Q: The most distinctive feature of this target site is an arginine beside a strand edge, with greasy residues around it. What are the two starting sequences? The target is a nucleotide-binding universal stress protein of the UspA family, from Arachidicoccus: MSIVFKKMLIAVDGSPCSENAAKKGLELAVALQIPVALFSVIDRSQEIIPTDLEVKPIQTGAFLQEQARKNIRQIMEKYIPKSMEGHVHEVFTEGLPREEILLKLKEWDAEVLVVGTHGRKGLAHLLLGSTAEYLVRHAKVPVLVVPYEGKDL
The binder is a minibinder of 78 residues, and its starting sequence is: MTIAERVQEYVAAWRANREGLDERLIADFDAEDRRLYFGYRPSSGDLVIVAIPVEDADAIEDGVEFARRVFDLAEDDQ

Co-folded model of the target and the binder:
Amino acid sequence: MSIVFKKMLIAVDGSPCSENAAKKGLELAVALQIPVALFSVIDRSQEIIPTDLEVKPIQTGAFLQEQARKNIRQIMEKYIPKSMEGHVHEVFTEGLPREEILLKLKEWDAEVLVVGTHGRKGLAHLLLGSTAEYLVRHAKVPVLVVPYEGKDL
Amino acid sequence: MTIAERVQEYVAAWRANREGLDERLIADFDAEDRRLYFGYRPSSGDLVIVAIPVEDADAIEDGVEFARRVFDLAEDDQ
């Protein structure tokens, strides 16, 4: 070999697709003995803007942050083996996921990106979500794409 | 040698060294995206896909090696 991949970034967003990707990515990271960043981007475009009628903000920035932290904590509790203790990092940021993930790859010098997607066809015709497709097309490192093969999404 | 021809050469060598790979390994090069895609379904596991940027010749070799390691590890989980 040569080539030793030293750092893995796993993008997570609370979906079953991203949870499955995190599970597979962590299994790979254990086998490769490399550190992992579980990276969650808080997309504030998901905030509900109050109207003049009844103001009950349901998904504020603070709420979105708490949901992201809860999601990461659940992934860590379910899938972190003892051998990875101290080698899995939680990272949170605010912004557009497609942009923040690419920036973090560069900033952290990650050597592989793991993302989940809804895959229903072969390689050349894989049905990617808009974020995953953008990442595959723009990442400068290999991207491990973990299809979630549920039929009735 | 074109990028596509080099990819075919690496894939052919990979298949020659592993029985049964023809049925479980799909490789495709997308010239517009400049991406090499490998898809692999282990004997008893879920599909695994690796998308590799191909900026230059060194990226091809590095990406193929990464894909080989990922797929070997996926197969060993059986």

A: The arginine is the target's R137. In the starting design, the binder's D33 forms a salt bridge with it, and R35 reaches past it to hydrogen-bond to the backbone of V136, R137 and A139. Next to this, binder strand 3 pairs with the target strand at V143 and V145, and binder helix 2 lays F66, V70 and L73 over a greasy patch that includes F5, L28, L32 and V112. Every structure and every binding outcome discussed here is computed; none has been measured in a laboratory.

Q: The first trial is D46N + A51T + P53D. In the starting design, D46 sits in a loop and forms a salt bridge with the target's K24. A51, in strand 3, packs on V136 while its backbone pairs with V143. P53, further along that strand, rests on K140 and V141. What happens?

A: Predicted binding is much weaker, so the starting design remains the best design so far. The model does not settle on a reliable placement for the variant, so there are no new contacts to read. One possible factor is that N46 has no charge to offer K24, but three substitutions arrive together and none can be singled out.

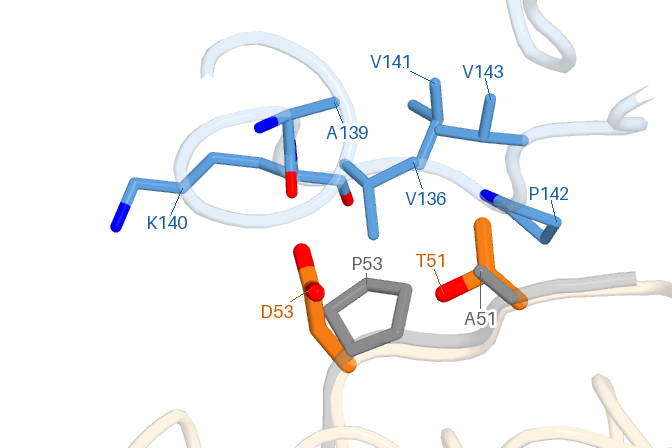
Close-up of A51T and P53D laid onto the earlier design's pose, with the old side chains in gray, the new ones in orange and the target's V136, A139, K140, V141, P142 and V143 in blue. Throughout, dashed lines are the polar contacts of just the one model drawn; the text goes by what most predictions agree on, which may be fewer bonds.

Q: Next is R41E + I52K. R41, in strand 2, forms a salt bridge with the target's E149. I52, in strand 3, only grazes P142. How does the pair fare?

A: It scores below the best design so far, which stays unchanged. Again the model gives no dependable pose. E41 would put a negative charge where a positive one had faced E149, so repulsion is a plausible reason, though I52K may contribute too.

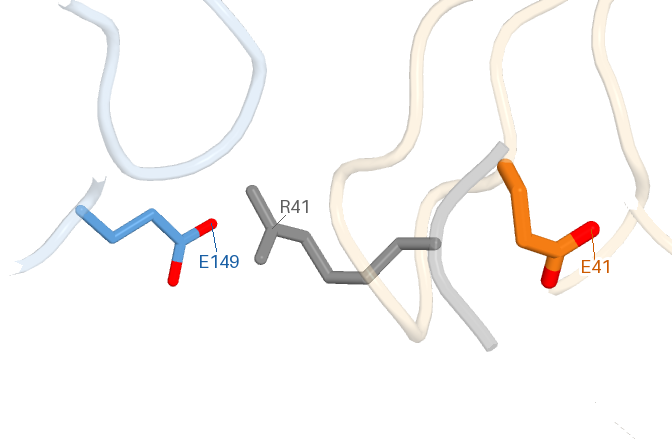
Close-up of R41E, with the target's E149.

Q: Now R24E + D28E, both in strand 1. Neither R24 nor D28 has a steady contact with the target. Does changing them matter?

A: Yes, the variant is more likely to bind, by the model, and both substitutions are carried forward. E28 now packs on the target's L123, while E24 still has no lasting contact. Elsewhere V48 gains packing on L144, but I49 loses its packing on L123, V145 and P147. The target has basic residues in the nearby loop, such as K121, so a negative charge at position 24 may suit it better than a positive one. The trial does not separate the two changes.

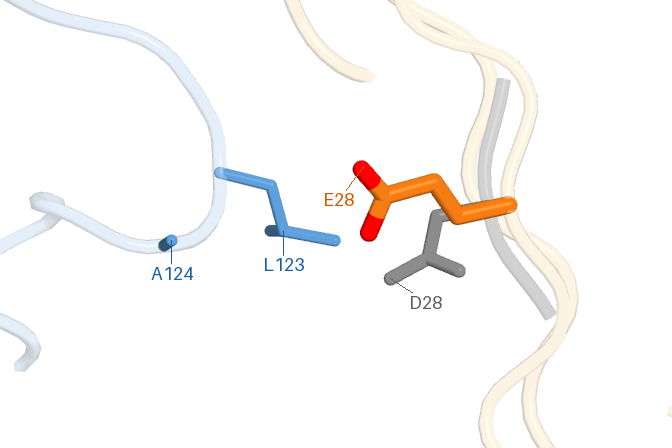
Close-up of D28E, with the target's L123 and A124.

Q: The following trial is E24R + I26V. It puts the original arginine back at position 24, which has no steady contact, and trims I26, a strand 1 residue that packs on L123. What is the verdict?

A: The pair is predicted to be strongly deleterious, and the best design so far keeps E24 and I26. V26 still packs on L123, and R24 makes no steady contact. V48 loses L144 and L73 loses L32, while I49 regains V145. The return of a positive charge near a basic loop may be part of the cost, in line with the previous trial, but the smaller side chain at position 26 could also matter.

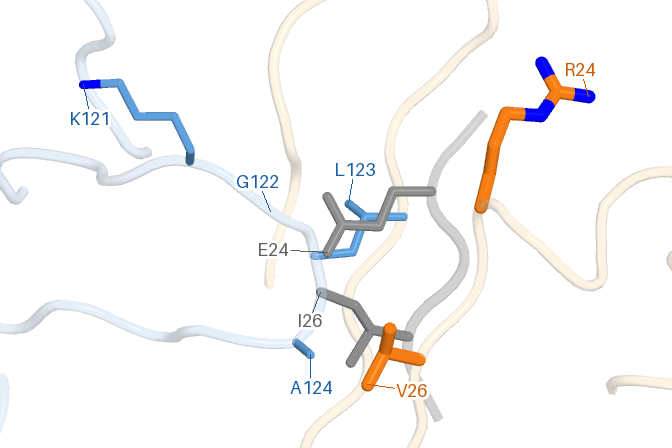
Close-up of I26V and E24R, with the target's K121, G122, L123 and A124.

Q: What about E28M + E65N? E28 packs on L123 from strand 1, and E65, on helix 2, lightly touches S2.

A: Predicted binding is far weaker, so neither substitution is kept. M28 still packs on L123, and I49 even gains contact with that leucine. N65 loses the light touch on S2. These small shifts do not explain so large a drop, and the two changes cannot be told apart.

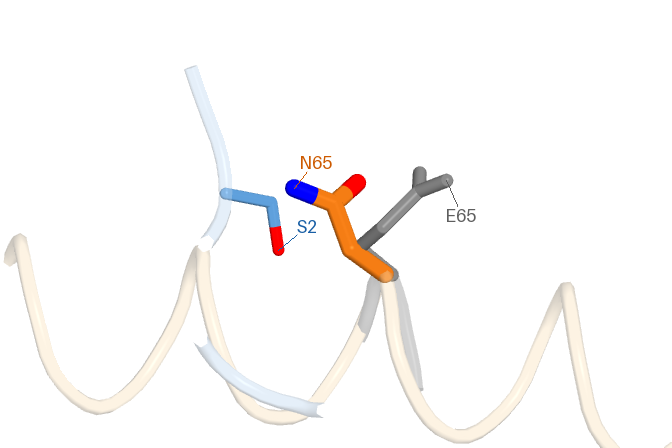
Close-up of E65N, with the target's S2.

Q: Next comes F66Y + V70K, both on helix 2. F66 is buried against the target's F5, L28, V112 and P142, and V70 packs on L28. Can this patch take more polar side chains?

A: The model says no: the variant scores far below the best design so far, which stands. No trustworthy pose emerges. The likely reason is a mismatch of polarity, since tyrosine adds a hydroxyl and lysine a charge where the target offers mostly greasy surface. Which of the two does more harm is unknown.

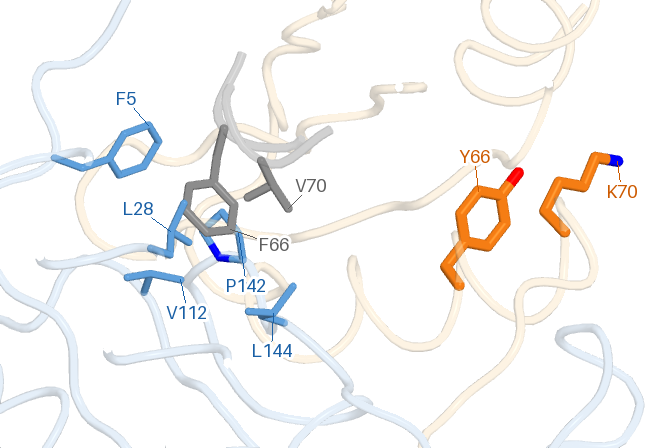
Close-up of F66Y and V70K laid onto the earlier design's pose, with the target's F5, L28, V112, P142 and L144.

Q: Then I26L + D62M. I26 packs on L123, and D62, on helix 2, has only light contact with I3 and F5. Is a greasier position 62 useful?

A: Predicted binding is essentially unchanged, so the pair is not adopted. M62 does pack on I3 and F5, and R69 gains packing on F5 and a hydrogen bond to the backbone of I3. Against that, L26 only brushes L123 and V48 loses L144. The gains and losses may offset each other.

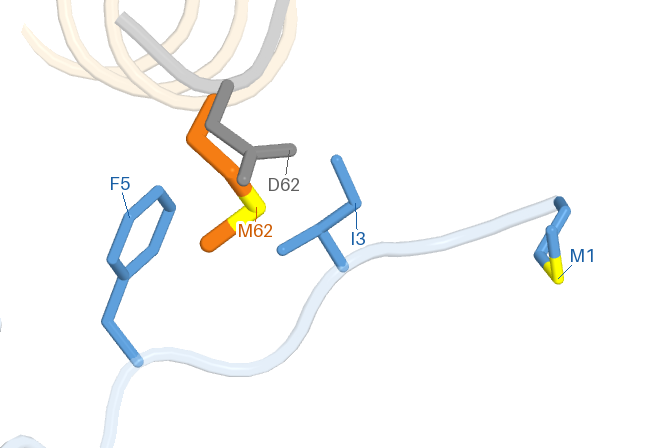
Close-up of D62M, with the target's M1, I3 and F5.

Q: Now I26K + E55R. I26 packs on L123, and E55, in a loop, packs on K140 and forms a salt bridge with it. What does this do?

A: Predicted binding is reduced, and both original residues stay. K26 only skims L123. R55 gives up the salt bridge but makes a hydrogen bond to the backbone of K140. E28 gains a hydrogen bond to the backbone of A124, and I49 gains L123 and V145. A charged lysine is a poor partner for a leucine, which may outweigh those gains, though the effect of E55R is not isolated here.

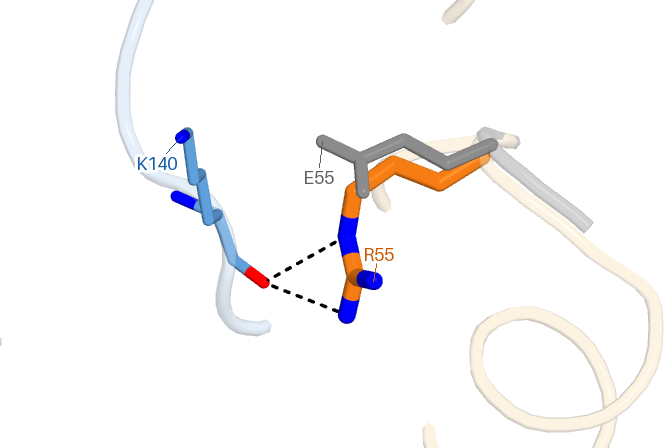
Close-up of E55R, with the target's K140.

Q: The next trial is R35F + D62N. R35, in strand 2, packs on V136 and R137 and hydrogen-bonds to the backbone of V136, R137 and A139. D62 still has only its light contact with I3 and F5. Can an aromatic ring replace that arginine?

A: Not well, by the model: the variant is less likely to bind than the best design so far, which keeps R35 and D62. F35 still packs on V136 and R137, but the hydrogen bonds are gone, and phenylalanine has no polar group with which to replace them. That loss is the likeliest reason. N62 remains a light contact, now reaching P142 as well, while E28 loses L123 and I49 gains V145.

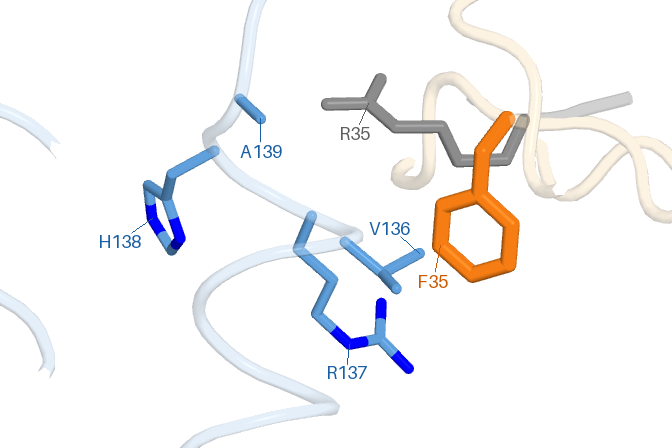
Close-up of R35F, with the target's V136, R137, H138 and A139.

Q: What of S43P + V48L? S43 is in a loop with no steady target contact. V48, in strand 3, packs on K24 and L144.

A: Predicted binding is improved, and both substitutions join the best design so far. L48 keeps K24 and L144 and adds V146, while P43 still touches nothing steadily. The larger greasy side chain probably fills more of this surface, but S43P could contribute through the binder's own loop.

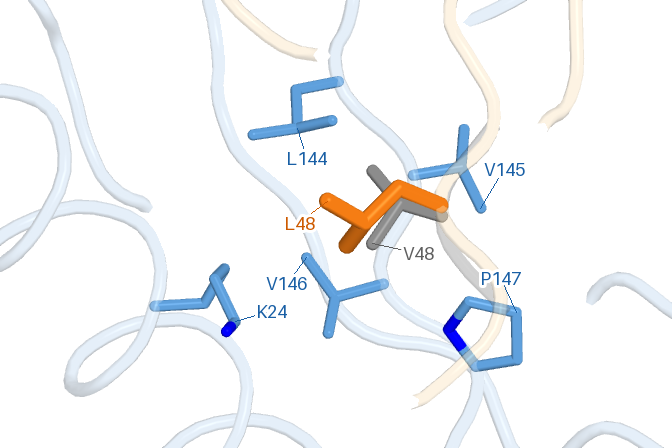
Close-up of V48L, with the target's K24, L144, V145, V146 and P147.

Q: Then V7A + I60L, on helices 1 and 2. Neither V7 nor I60 has a steady contact with the target. Could they still matter?

A: They appear to: the variant scores above the best design so far and takes its place. The new residues make no steady contact either, and I26 even loses its packing on L123. The interface does not explain the gain. An effect on the binder's own packing is possible, but nothing here shows it.

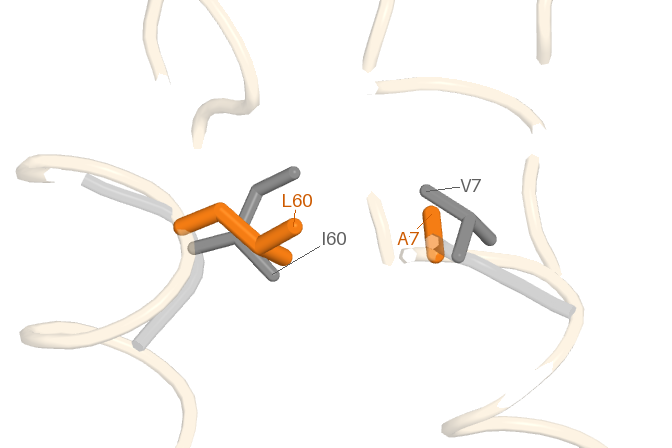
Close-up of V7A and I60L, with no target residue near enough to be drawn.

Q: Next, V11I + D46E. V11, on helix 1, has no steady target contact. D46 now lies close to the target's E149, a pairing of like charges. Does a longer acid help?

A: The pair is predicted to be neutral, so V11 and D46 remain. E46 forms a hydrogen bond to N20, and I11 makes no steady contact. The negative charge is retained at position 46, which may be why little changes.

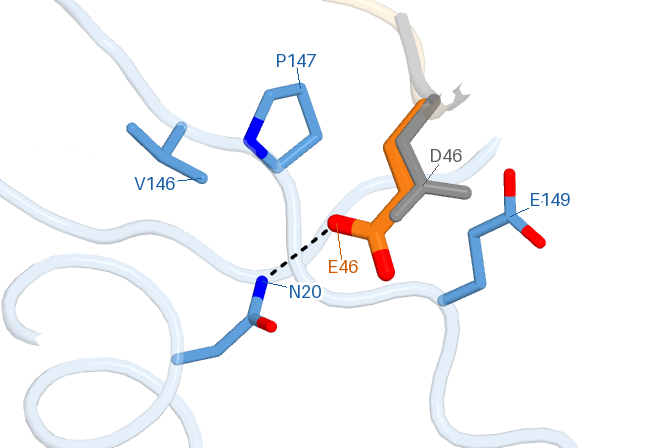
Close-up of D46E, with the target's N20, V146, P147 and E149.

Q: Now A51D + R69H. A51 packs on V136, with its backbone hydrogen-bonded to V143. R69, on helix 2, packs on L32. What follows?

A: Predicted binding falls sharply, and neither substitution is kept. D51 retains the packing on V136 and the backbone pairing with V143, and H69 moves its packing to F5. The losses appear nearby: D33 and R35 no longer pack on R137, and R35 drops its hydrogen bond to that residue's backbone. A charge set against greasy V136 is a plausible cause, but R69H is not ruled out.

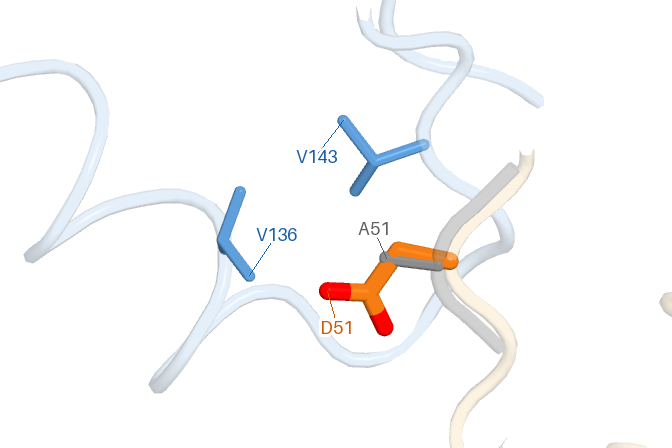
Close-up of A51D, with the target's V136 and V143.

Q: What about E23A + E61D, in a loop and on helix 2? Neither E23 nor E61 has a steady target contact.

A: Predicted binding is about the same, and the best design so far is not changed. A23 and D61 make no steady contacts either, which agrees with the flat result.

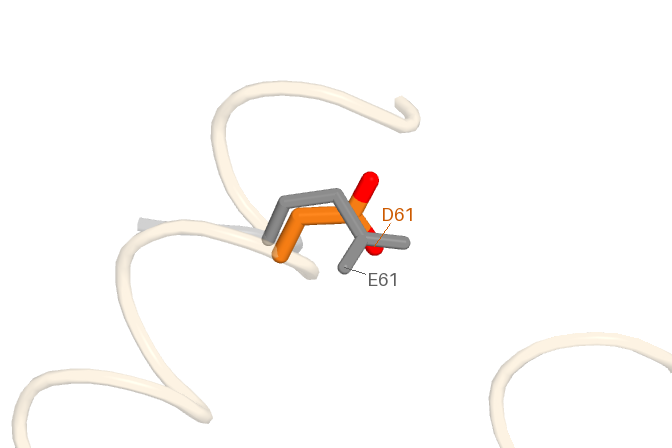
Close-up of E61D, with no target residue near enough to be drawn.

Q: The next trial is I49V + E55R. I49, in strand 3, packs on L126 and pairs through its backbone with V145. E55 holds K140 by packing and a salt bridge.

A: No real difference is predicted, so I49 and E55 stay. V49 keeps the backbone hydrogen bond with V145 but loses the packing on L126. R55 still packs on K140, without the salt bridge. The surviving contacts may be enough, and the result suggests that E55R alone need not be costly.

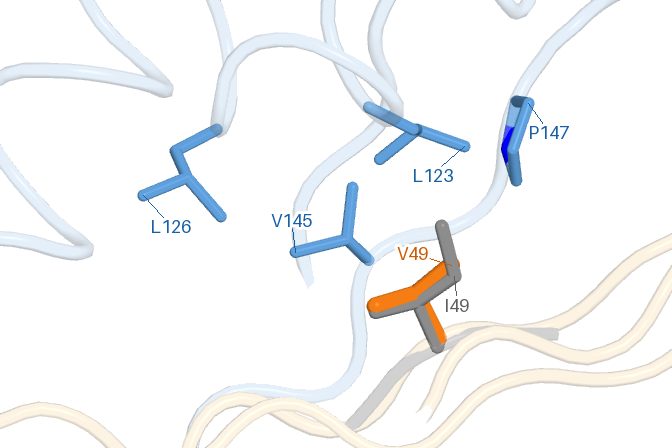
Close-up of I49V, with the target's L123, L126, V145 and P147.

Q: Then R41T + L47H. R41 forms a salt bridge with E149 but also sits near R120, a like charge. L47, in a loop, packs on P147. Are these contacts essential?

A: Apparently not both: the model rates the variant level with the best design so far, and it is not adopted. T41 has no steady contact, H47 just grazes P147, and I49 gains L123. Removing R41's charge gives up an attraction and a repulsion together, which may explain the small net effect.

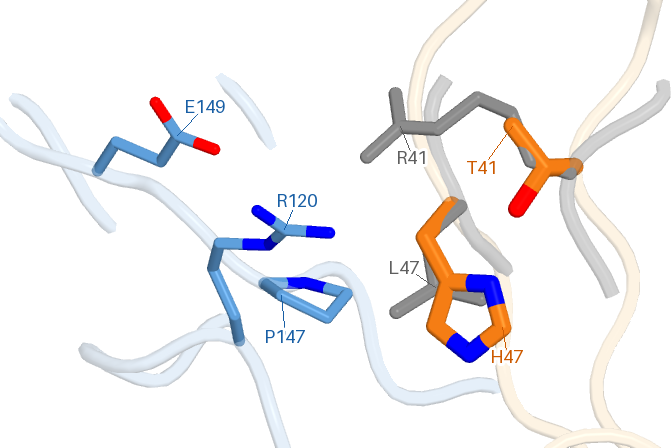
Close-up of L47H and R41T, with the target's R120, P147 and E149.

Q: Next is D62F + G63V, neighbors on helix 2. D62 lightly touches I3 and F5, and G63 lightly touches P142. Does more greasy bulk help?

A: It is predicted to be strongly deleterious, and D62 and G63 remain. F62 packs on I3 and P142, and I52 gains P142, but V63 has no steady contact, L47 loses P147 and F66 loses L144. The added bulk may disturb neighboring contacts; which residue is responsible is unclear.

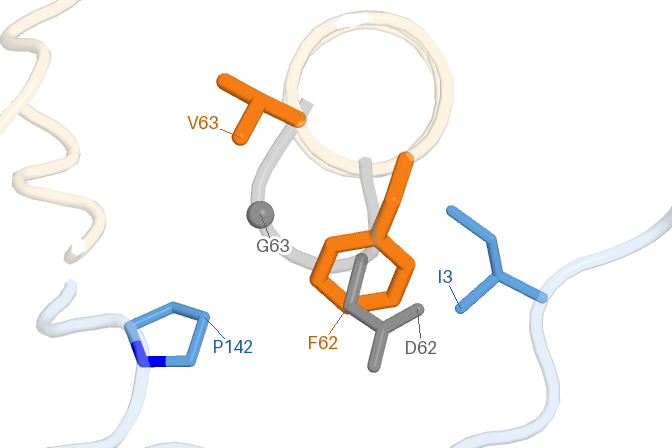
Close-up of D62F and G63V, with the target's I3 and P142.

Q: The last trial is E23A + D62R + D77Q. E23 and D77, the latter near the end of helix 2, have no steady target contact, and D62 has its light touch on I3 and F5. What does an arginine do at position 62?

A: The variant is predicted to be beneficial, and all three substitutions are kept. R62 packs on I3, hydrogen-bonds to the backbone of V4 and forms a salt bridge with E111. A23 and Q77 gain nothing steady, and F66 loses L144. The new pairing of opposite charges is the likeliest source of the gain, though D77Q is never tried apart from it.

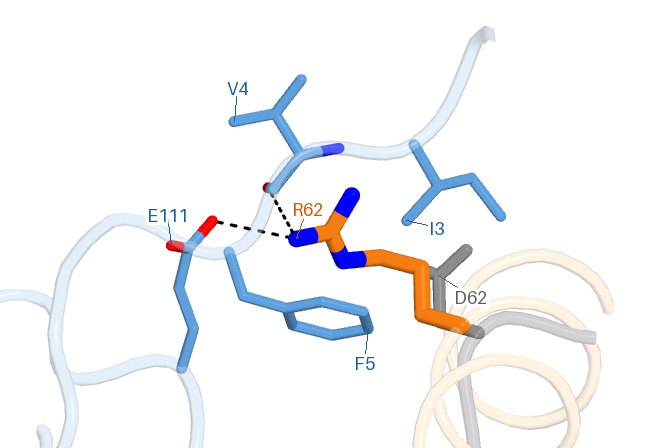
Close-up of D62R, with the target's I3, V4, F5 and E111.

Q: Which design is the overall best, then?

A: It is the one from that last trial. It carries V7A, E23A, R24E, D28E, S43P, V48L, I60L, D62R and D77Q, and its predicted binding is far stronger than the starting design's. Its sequence is: MTIAERAQEYVAAWRANREGLDAELIAEFDAEDRRLYFGYRPPSGDLLIVAIPVEDADALERGVEFARRVFDLAEDQQ

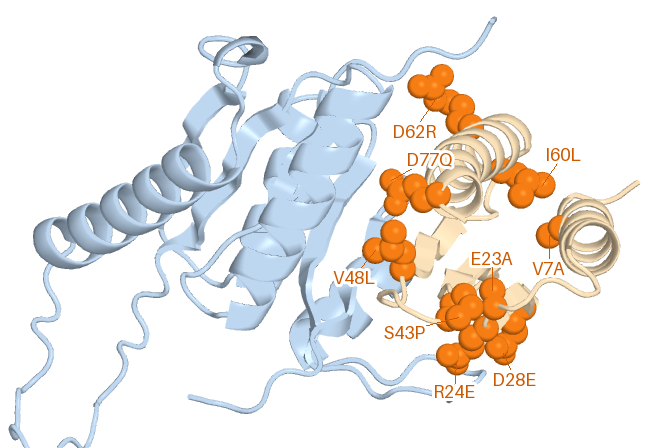
The whole final complex, with the target in pale blue, the binder in pale orange and the side chains that differ from the start as orange spheres.

Q: What does this target want from a binder?

A: Around R137, the predictions favor an acid at D33 and an arginine at R35, whose hydrogen bonds to the target's backbone are not replaced by a phenylalanine. In strand 3, they favor a small, uncharged residue at A51 and a large greasy one at L48; at position 49, isoleucine and valine look interchangeable. On helix 2, they favor keeping F66 and V70 greasy against F5, L28 and V112, and placing a positive charge at position 62, where it can meet E111. Methionine there is neutral, and the poor results with asparagine and phenylalanine come with other changes.

At the edges, the predictions favor an acid at position 24, near the basic loop, where E24 finally hydrogen-bonds to the backbone of G122. They disfavor an acid at position 41, facing E149, though threonine seems tolerable. The salt bridge from E55 to K140 looks helpful but dispensable.

What to avoid is polar or charged groups against the greasy patch, and bulk beside position 62. Most of these lessons rest on substitutions made together, so they are leads rather than rules, and the gain from V7A + I60L is a reminder that contacts do not explain everything.